Side-chain replacements in a minibinder against a CDI immunity protein domain

The target was a CDI immunity protein domain-containing protein from Gammaproteobacteria, and the binder was a 75-residue helical minibinder.

Target sequence: MNERLFEDIDCKNDPLWIAKEFFNSINGPLFIRSITYLVNGIGYGDEYFSCDFPDELDEDEEYFDGVKFRYHDDELVMSKNNFREYIVKACEKFKDLNPDRVREIDKILSDL

Starting binder: MRELYEAQHNPNITYEEAKRVFKEYAKFLGMEDVAEKVFNKTFEKLKKLGLENDYHLLFMQSIKQLLKIKRRLEQ

Computed backbone of the complex, before any changes:
Amino acid sequence: MNERLFEDIDCKNDPLWIAKEFFNSINGPLFIRSITYLVNGIGYGDEYFSCDFPDELDEDEEYFDGVKFRYHDDELVMSKNNFREYIVKACEKFKDLNPDRVREIDKILSDL
Amino acid sequence: MRELYEAQHNPNITYEEAKRVFKEYAKFLGMEDVAEKVFNKTFEKLKKLGLENDYHLLFMQSIKQLLKIKRRLEQ
């Protein structure tokens, strides 16, 4: 219920805090839908958090190499390898919290 | 505000409702003049990906694009 995918986040000292909070923000009924977009390189987000990919950039946007997470005016660009690691971590925790969704998650992870 | 939240959490939203709520949000942001263009461009991008019938994604991507434009105007 109030269980989070990533716990004890130190937004002052953890350089990956934006990504961890992004995954916490999608922890809900639409988690699997959201993760499916992300593993297919389709950006997702709301007015507070977003996850974006370089292939989605317009010509007048600043390039980035990796995966960009945003919270308001704060940004984090993560490597593709680290992104895959955090997808797996988020999905493994989601399975622990939602044992009836394990088969769906395992399918997503098998295609990574 | 309430309609925005409801649309973001409705995976079965219709095209018409997605467009209506998006335009209301754009109007709220003072961006009514670009709303139709942003929504239609987003639809065409999704069509190229074979995702044109995912109206929830269309809504979410349109919001994301609108906010990108807003941030650029603020520099």

The target site comprised a helix bearing Arg33 and Tyr37, a loop running through Ile42, Gly43 and Tyr44, and an acidic stretch including Asp52 and Asp58. The binder met it mainly through helix 4. All structures and binding effects were computational predictions, with no experimental measurements used. Each mutant was compared with the template, the best design up to that point. Replacements always refer to the binder.

(1) Leu4Glu/Leu57Gln/Lys64Gln. Leu4 had grazed target Glu47, Leu57 had rested on target Tyr37 and Ile42, and Lys64 had lain over target Gly43 and paired with its Asp52. The mutant was predicted to be strongly affinity-reducing. No reliable binding arrangement emerged, plausibly because a hydrophobic contact and a salt bridge were removed together.

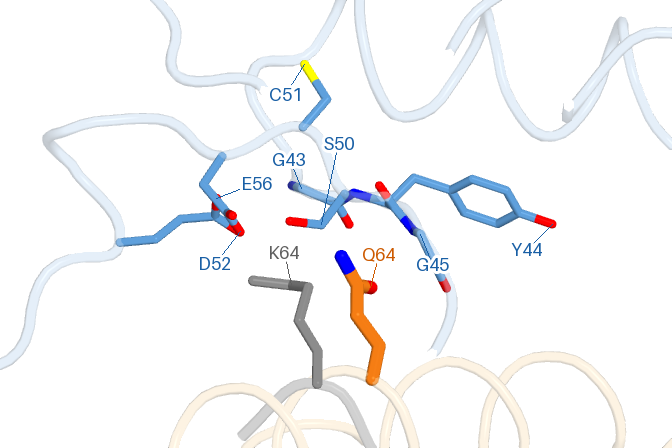
Lys64Gln near target Gly43 and Asp52, with the old side chain gray, the new one orange and target residues blue. Each close-up shows one of several predicted models, with close polar atoms joined by dashes; only those that persist from model to model count as bonds in the text.

(2) Phe28Lys/His56Ile/Gln61Lys. Phe28 had made no lasting contact, His56 had hydrogen-bonded to target Arg33 and touched its Tyr44, and Gln61 had bonded to the target's Gly43 backbone. Against the template, predicted binding was judged worse. Lys61 kept that bond and paired with target Glu56, but Ile56 touched only Arg33 and binder Pro11 lost its packing. These losses may have outweighed the new pair.

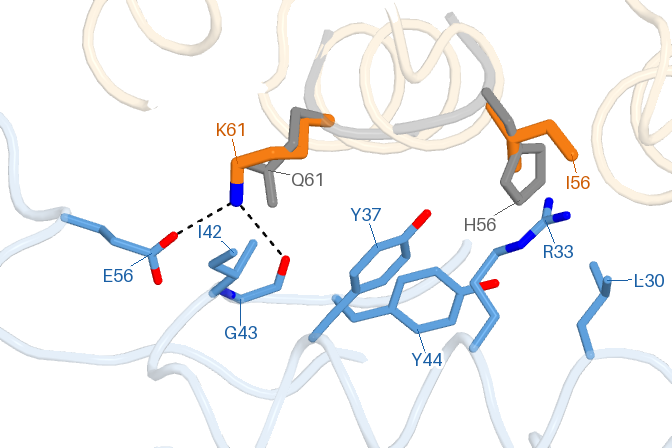
His56Ile and Gln61Lys with target Arg33, Gly43, Tyr44 and Glu56.

(3) His56Phe/Leu57Phe/Lys64Arg. The original residues had engaged target Arg33 and Tyr44, Tyr37 and Ile42, and Gly43 and Asp52, respectively. As modeled, the replacements greatly impaired binding. Phe56 touched only target Leu30, Phe57 kept the leucine's partners, and Arg64 added target Tyr44 and Glu56. Three larger side chains may have fitted poorly together, although the contacts did not explain so large a loss.

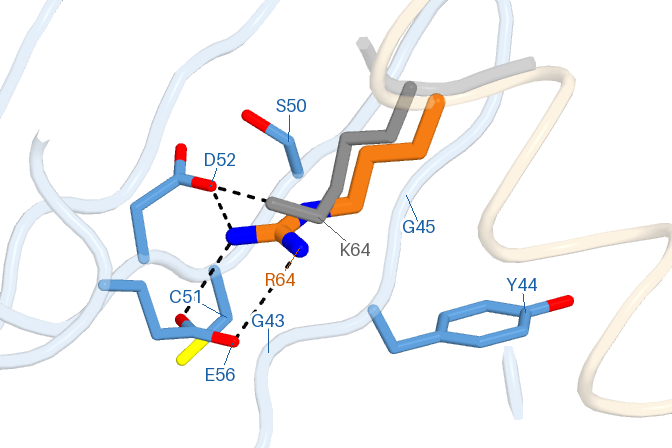
Lys64Arg with target Gly43, Tyr44, Asp52 and Glu56.

(4) Leu57Val/Met60Gln/Arg71Lys. Leu57 had covered target Tyr37 and Ile42, Met60 had packed against target Tyr44, and Arg71 had lain beside the like-charged target Arg70. The mutant's predicted hold was far looser. It could not be placed confidently, perhaps because a shorter residue at 57 and a more polar one at 60 thinned the hydrophobic center.

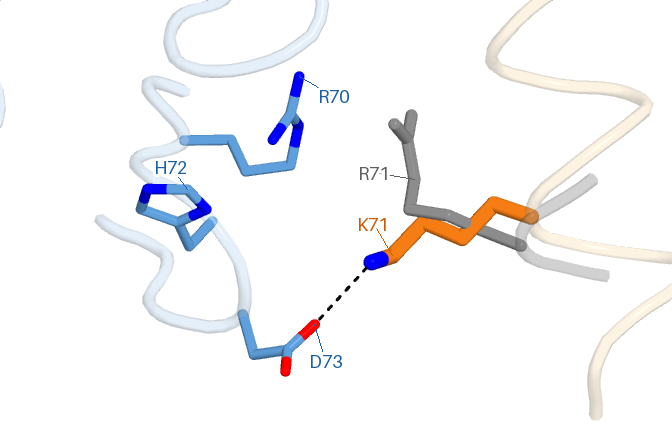
Arg71Lys near target Arg70, His72 and Asp73.

(5) Leu4Ile/Gln61Glu/Gln65Arg/Lys68Tyr. Leu4 had brushed target Glu47, while the other three had bonded to the target's Gly43 backbone, Asp58 and Glu61, respectively. Of the two designs, the template was by far the better predicted binder. No dependable complex was obtained. Glu61 on the binder would bring negative charge toward an acidic surface, and Tyr68 could not form a salt bridge.

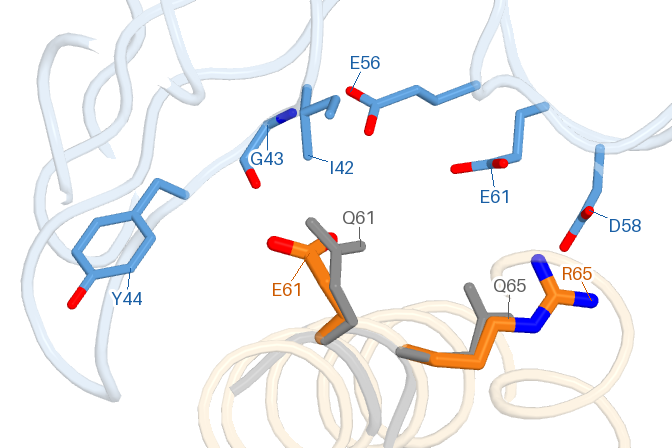
Gln61Glu and Gln65Arg laid onto the template's pose, near target Gly43, Glu56 and Asp58.

(6) Gln8Trp/Gln61Glu/Gln65Ala. The three glutamines had hydrogen-bonded to target Glu47, the Gly43 backbone and Asp58, respectively. The combination was computed to be strongly affinity-reducing. Its position on the target was unresolved. Alanine cannot donate a side-chain hydrogen bond, nor can ionized glutamate, so several polar anchors probably disappeared at once.

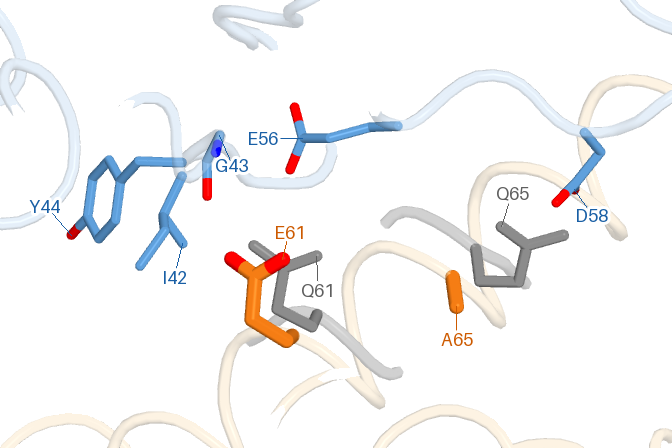
Gln61Glu and Gln65Ala near target Gly43, Glu56 and Asp58.

(7) Leu4Met/Lys23Glu/His56Tyr. Leu4 had scarcely reached target Glu47, Lys23 had lacked a steady partner, and His56 had engaged target Arg33 and Tyr44. Predicted binding was judged better, and the mutant became the template. Tyr56 packed against target Leu30, Arg33 and Tyr37 and hydrogen-bonded to its Tyr44, while Met4 and Glu23 made no lasting contact. The larger ring may have filled this patch more fully, but it was not tested alone.

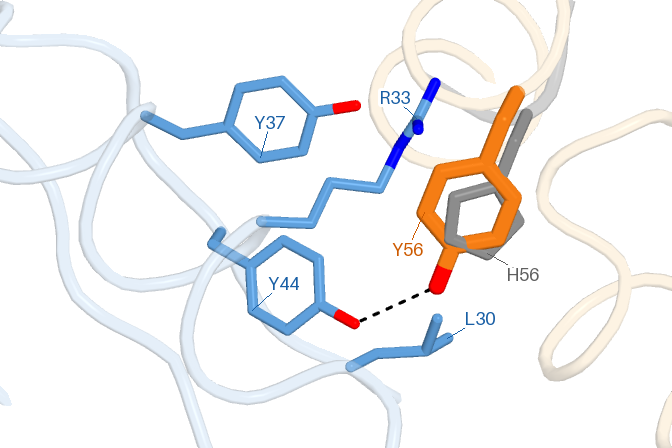
His56Tyr with target Leu30, Arg33, Tyr37 and Tyr44.

(8) Arg20Lys/Tyr56Phe/Gln65Glu. Arg20 had lacked a stable contact, Tyr56 had occupied the target's Leu30–Tyr44 patch, and Gln65 had only skimmed target Asp58. Modeled binding appeared essentially unaffected, and the template was retained. Phe56 still packed against target Leu30, Arg33 and Tyr44, suggesting that the hydroxyl was dispensable here. Glu65 approached target Asp58 and Glu61, a repulsion perhaps offset by new contacts elsewhere.

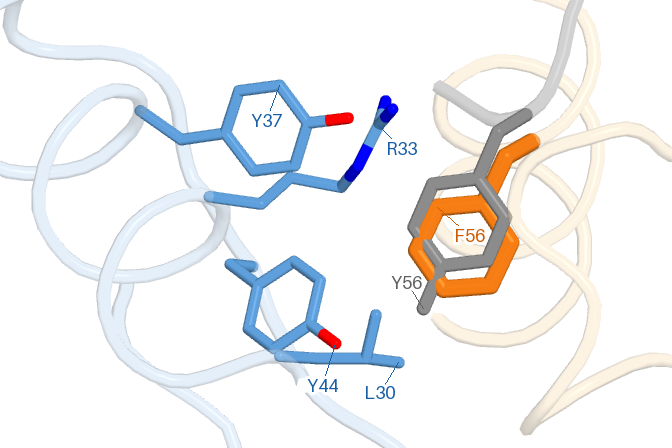
Tyr56Phe with target Leu30, Arg33, Tyr37 and Tyr44.

(9) Pro11Asn/Tyr25Asp/Arg72Glu. In the template, Pro11 had rested on target Leu30 and Arg33, Tyr25 had bonded to target Glu47, and Arg72 had paired with target Asp60. The replacements left the predicted hold much looser. Asn11 hardly reached Arg33, Asp25 had no steady partner, and Glu72 faced target Glu61. Lost packing and added repulsion probably both contributed.

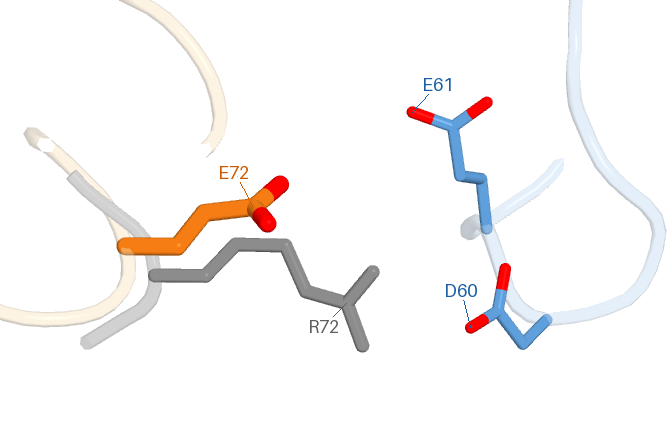
Arg72Glu near target Asp60 and Glu61.

(10) Asp33Lys/Asp54Glu/Tyr56Ile/Gln61Lys. Asp33 had made no steady contact, Asp54 had bonded to target Arg33 and Tyr37, Tyr56 had filled the adjoining patch, and Gln61 had bonded to target Gly43. The template was predicted to bind far better than the mutant. Glu54 lost the salt bridge to Arg33, and Ile56 reached only target Leu30. Lys61 again paired with target Glu56, apparently too little compensation.

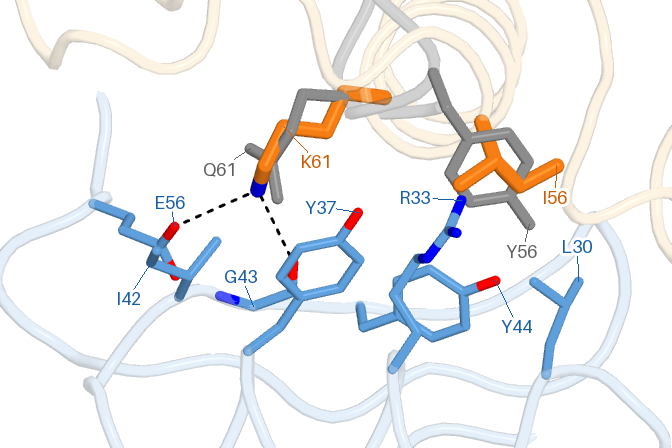
Tyr56Ile and Gln61Lys with target Leu30, Arg33, Gly43 and Glu56.

(11) Leu57Val/Gln65Asn/Arg72Glu. Leu57 had spanned target Tyr37 and Ile42, Gln65 had grazed target Asp58, and Arg72 had paired with target Asp60. The prediction classed this set as strongly affinity-reducing. Val57 no longer reached Ile42, Asn65 had no lasting partner, and Glu72 lay near target Glu61. Shortened hydrophobic reach and charge reversal were both plausible causes.

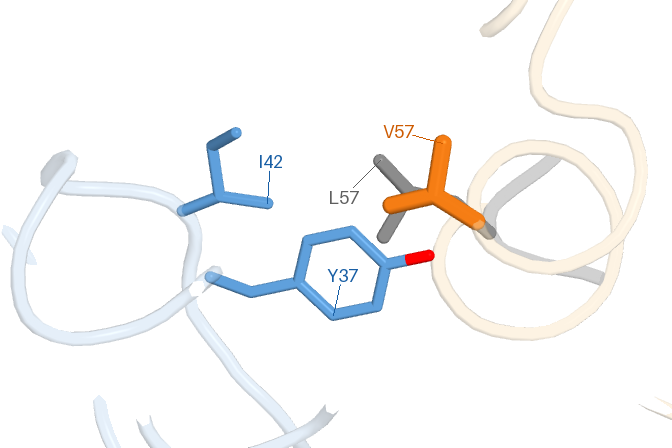
Leu57Val with target Tyr37 and Ile42.

(12) Leu51Lys/Asp54Glu/Leu57Ile/Lys68Glu. Leu51 had lightly touched target Ile42, Asp54 and Leu57 had flanked target Tyr37, and Lys68 had paired with target Glu61. Computed binding was judged far worse than the template's. No trustworthy placement was found. Glu68 would turn an attraction into a repulsion, while the other replacements may have disturbed the fit around Tyr37 and Ile42.

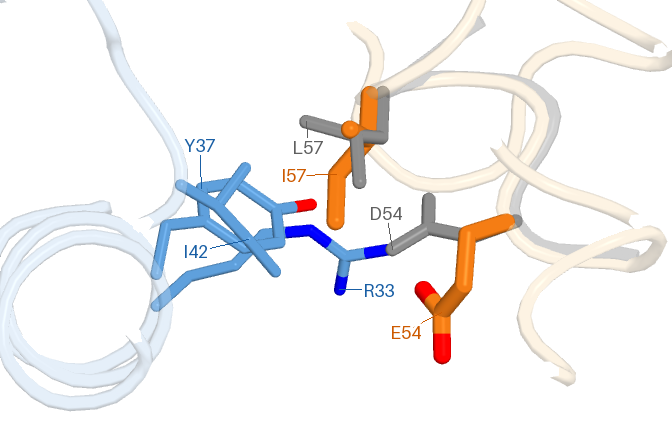
Asp54Glu and Leu57Ile laid onto the template's pose, with target Arg33, Tyr37 and Ile42.

(13) Lys45Tyr/Leu49Lys/Arg71Asn. Lys45 had paired with target Asp58, Leu49 had lacked a steady contact, and Arg71 had lain against target Arg70. In the model, the replacements enhanced binding, and all three were carried forward. Tyr45 hydrogen-bonded to target Asp55 and packed against it and Glu56. Lys49 lay on target Ile42 and paired with Asp55, while Asn71 scarcely touched Arg70. Helix 3 thus gained a broader footing, a possible source of the improvement.

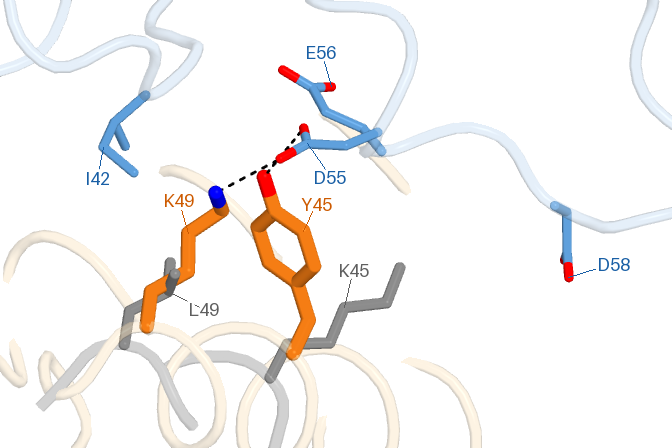
Lys45Tyr and Leu49Lys with target Ile42, Asp55, Glu56 and Asp58.

(14) Gln61Asn/Gln65Lys/Leu67Ile/Asn71Arg. In this template, the glutamines had bonded to target Gly43 and Glu56, respectively, Leu67 had rested on target Glu47, and Asn71 had brushed target Arg70 and His72. The predicted hold was tighter, making this mutant the template. Asn61 and Ile67 kept their predecessors' contacts. Lys65 paired with target Asp58 and Glu61, and the restored Arg71, though still beside target Arg70, now reached its Asp73 and Glu75. Better charge matching was a likely explanation.

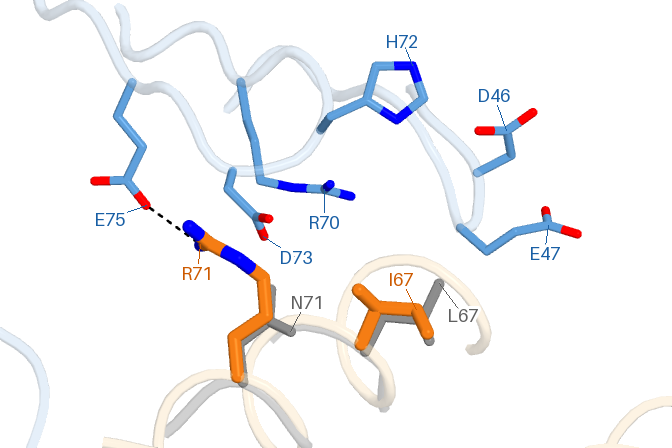
Leu67Ile and Asn71Arg with target Glu47, Arg70, Asp73 and Glu75.

(15) Gln8Lys/His9Tyr/Met60Phe. Gln8 had bonded to target Glu47, His9 had grazed target Leu30, and Met60 had packed against target Tyr44 and Asp46. Of the two designs, the better predicted binder was the template. Lys8 paired with Asp46 and Glu47, Tyr9 remained marginal, and Phe60 kept the methionine's partners. Binder Lys64 slipped off Tyr44, but the contacts gave no clear reason for the decline.

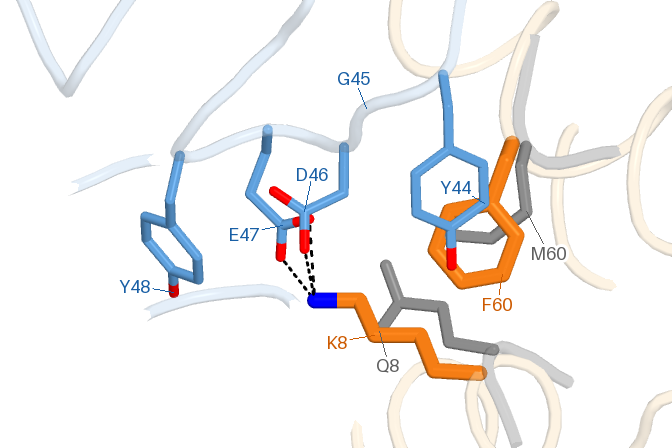
Gln8Lys and Met60Phe with target Tyr44, Asp46 and Glu47.

(16) Tyr56Asn/Asn61Tyr/Arg71Glu. Tyr56 had contacted target Leu30, Arg33, Tyr37 and Tyr44, Asn61 had bonded to target Gly43, and Arg71 had paired with target Asp73 and Glu75. The mutant was predicted to be strongly affinity-reducing. Asn56 made only a hydrogen bond to Arg33, Tyr61 exchanged the backbone bond for packing and a bond to target Glu56, and Glu71 paired with target Arg70. These gains probably could not replace the lost packing and acidic partners.

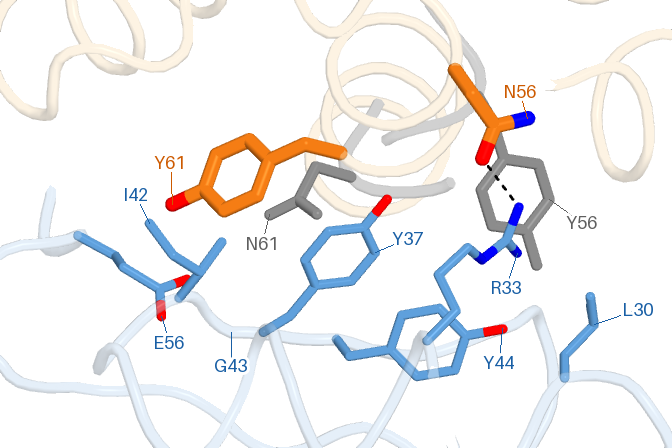
Tyr56Asn and Asn61Tyr with target Arg33, Gly43, Tyr44 and Glu56.

(17) Asp54Glu/Lys65Glu/Ile67Lys. Asp54 had bonded to target Arg33 and Tyr37, Lys65 had paired with target Asp58 and Glu61, and Ile67 had rested on target Glu47. Modeled binding was judged worse. Glu54 and Lys67 kept those contacts, but Glu65 faced target Asp52, Glu56 and Glu61, and neighboring salt bridges were lost. Glutamate at 65, tolerated in mutant 8, may have cost more here because it displaced a paired lysine.

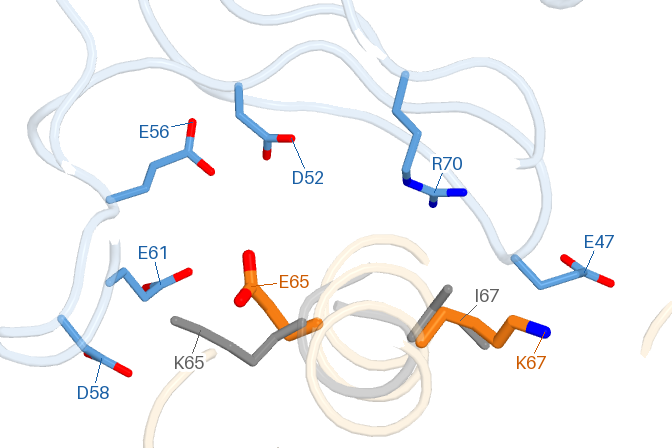
Lys65Glu and Ile67Lys with target Glu47, Asp52, Glu56, Asp58 and Glu61.

(18) Tyr45Lys/Leu51Lys/Asn61Lys/Ile67Lys. These positions had contacted target Asp55 and Glu56, Ile42, Gly43, and Glu47, respectively. In the model, the four lysines severely impaired binding. Lys45 and Lys61 formed salt bridges to target Asp58 and Glu56, and Lys51 stayed on Ile42. However, Lys67 hardly reached Glu47, and binder Lys49 left Ile42. Extra positive charge seemingly did not make up for lost packing.

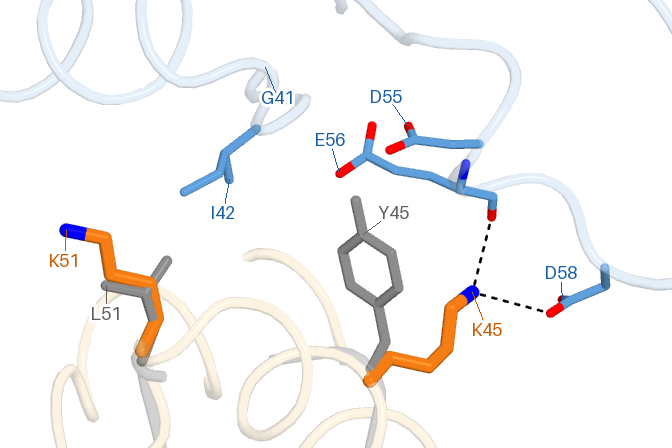
Tyr45Lys and Leu51Lys with target Ile42, Asp55, Glu56 and Asp58.

The best design was mutant 14, which carried Leu4Met/Lys23Glu/Lys45Tyr/Leu49Lys/His56Tyr/Gln61Asn/Gln65Lys/Leu67Ile. It was predicted to bind far better than the starting design, with a confidently modeled interface.

Final binder: MREMYEAQHNPNITYEEAKRVFEEYAKFLGMEDVAEKVFNKTFEYLKKKGLENDYYLLFMNSIKKLIKIKRRLEQ

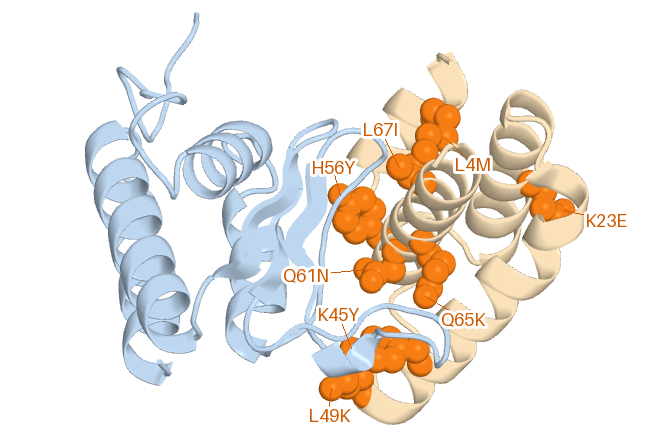
The final complex, with the target pale blue, the binder pale orange and side chains differing from the start as orange spheres.

Because replacements were always combined, preferences at single positions remained inferences. At the center, the predictions favored a large aromatic ring at binder position 56 against target Leu30, Arg33, Tyr37 and Tyr44, leucine at 57 over target Tyr37 and Ile42, and methionine at 60 on target Tyr44. A neutral amide at 61 suited the target's Gly43 backbone, and Pro11 and Asp54 suited its Arg33.

Around this center, the predictions favored Tyr45 and Lys49 beside target Asp55, an aliphatic residue at 67 against target Glu47, and basic residues at 64, 65, 68, 71 and 72 facing the target's acids. They disfavored every combination that replaced Leu57 or Lys64, put isoleucine or asparagine at 56, lengthened Asp54, or placed glutamate at 61, 68, 71 or 72. Despite the acidic surface, they also disfavored adding lysines at the expense of close packing.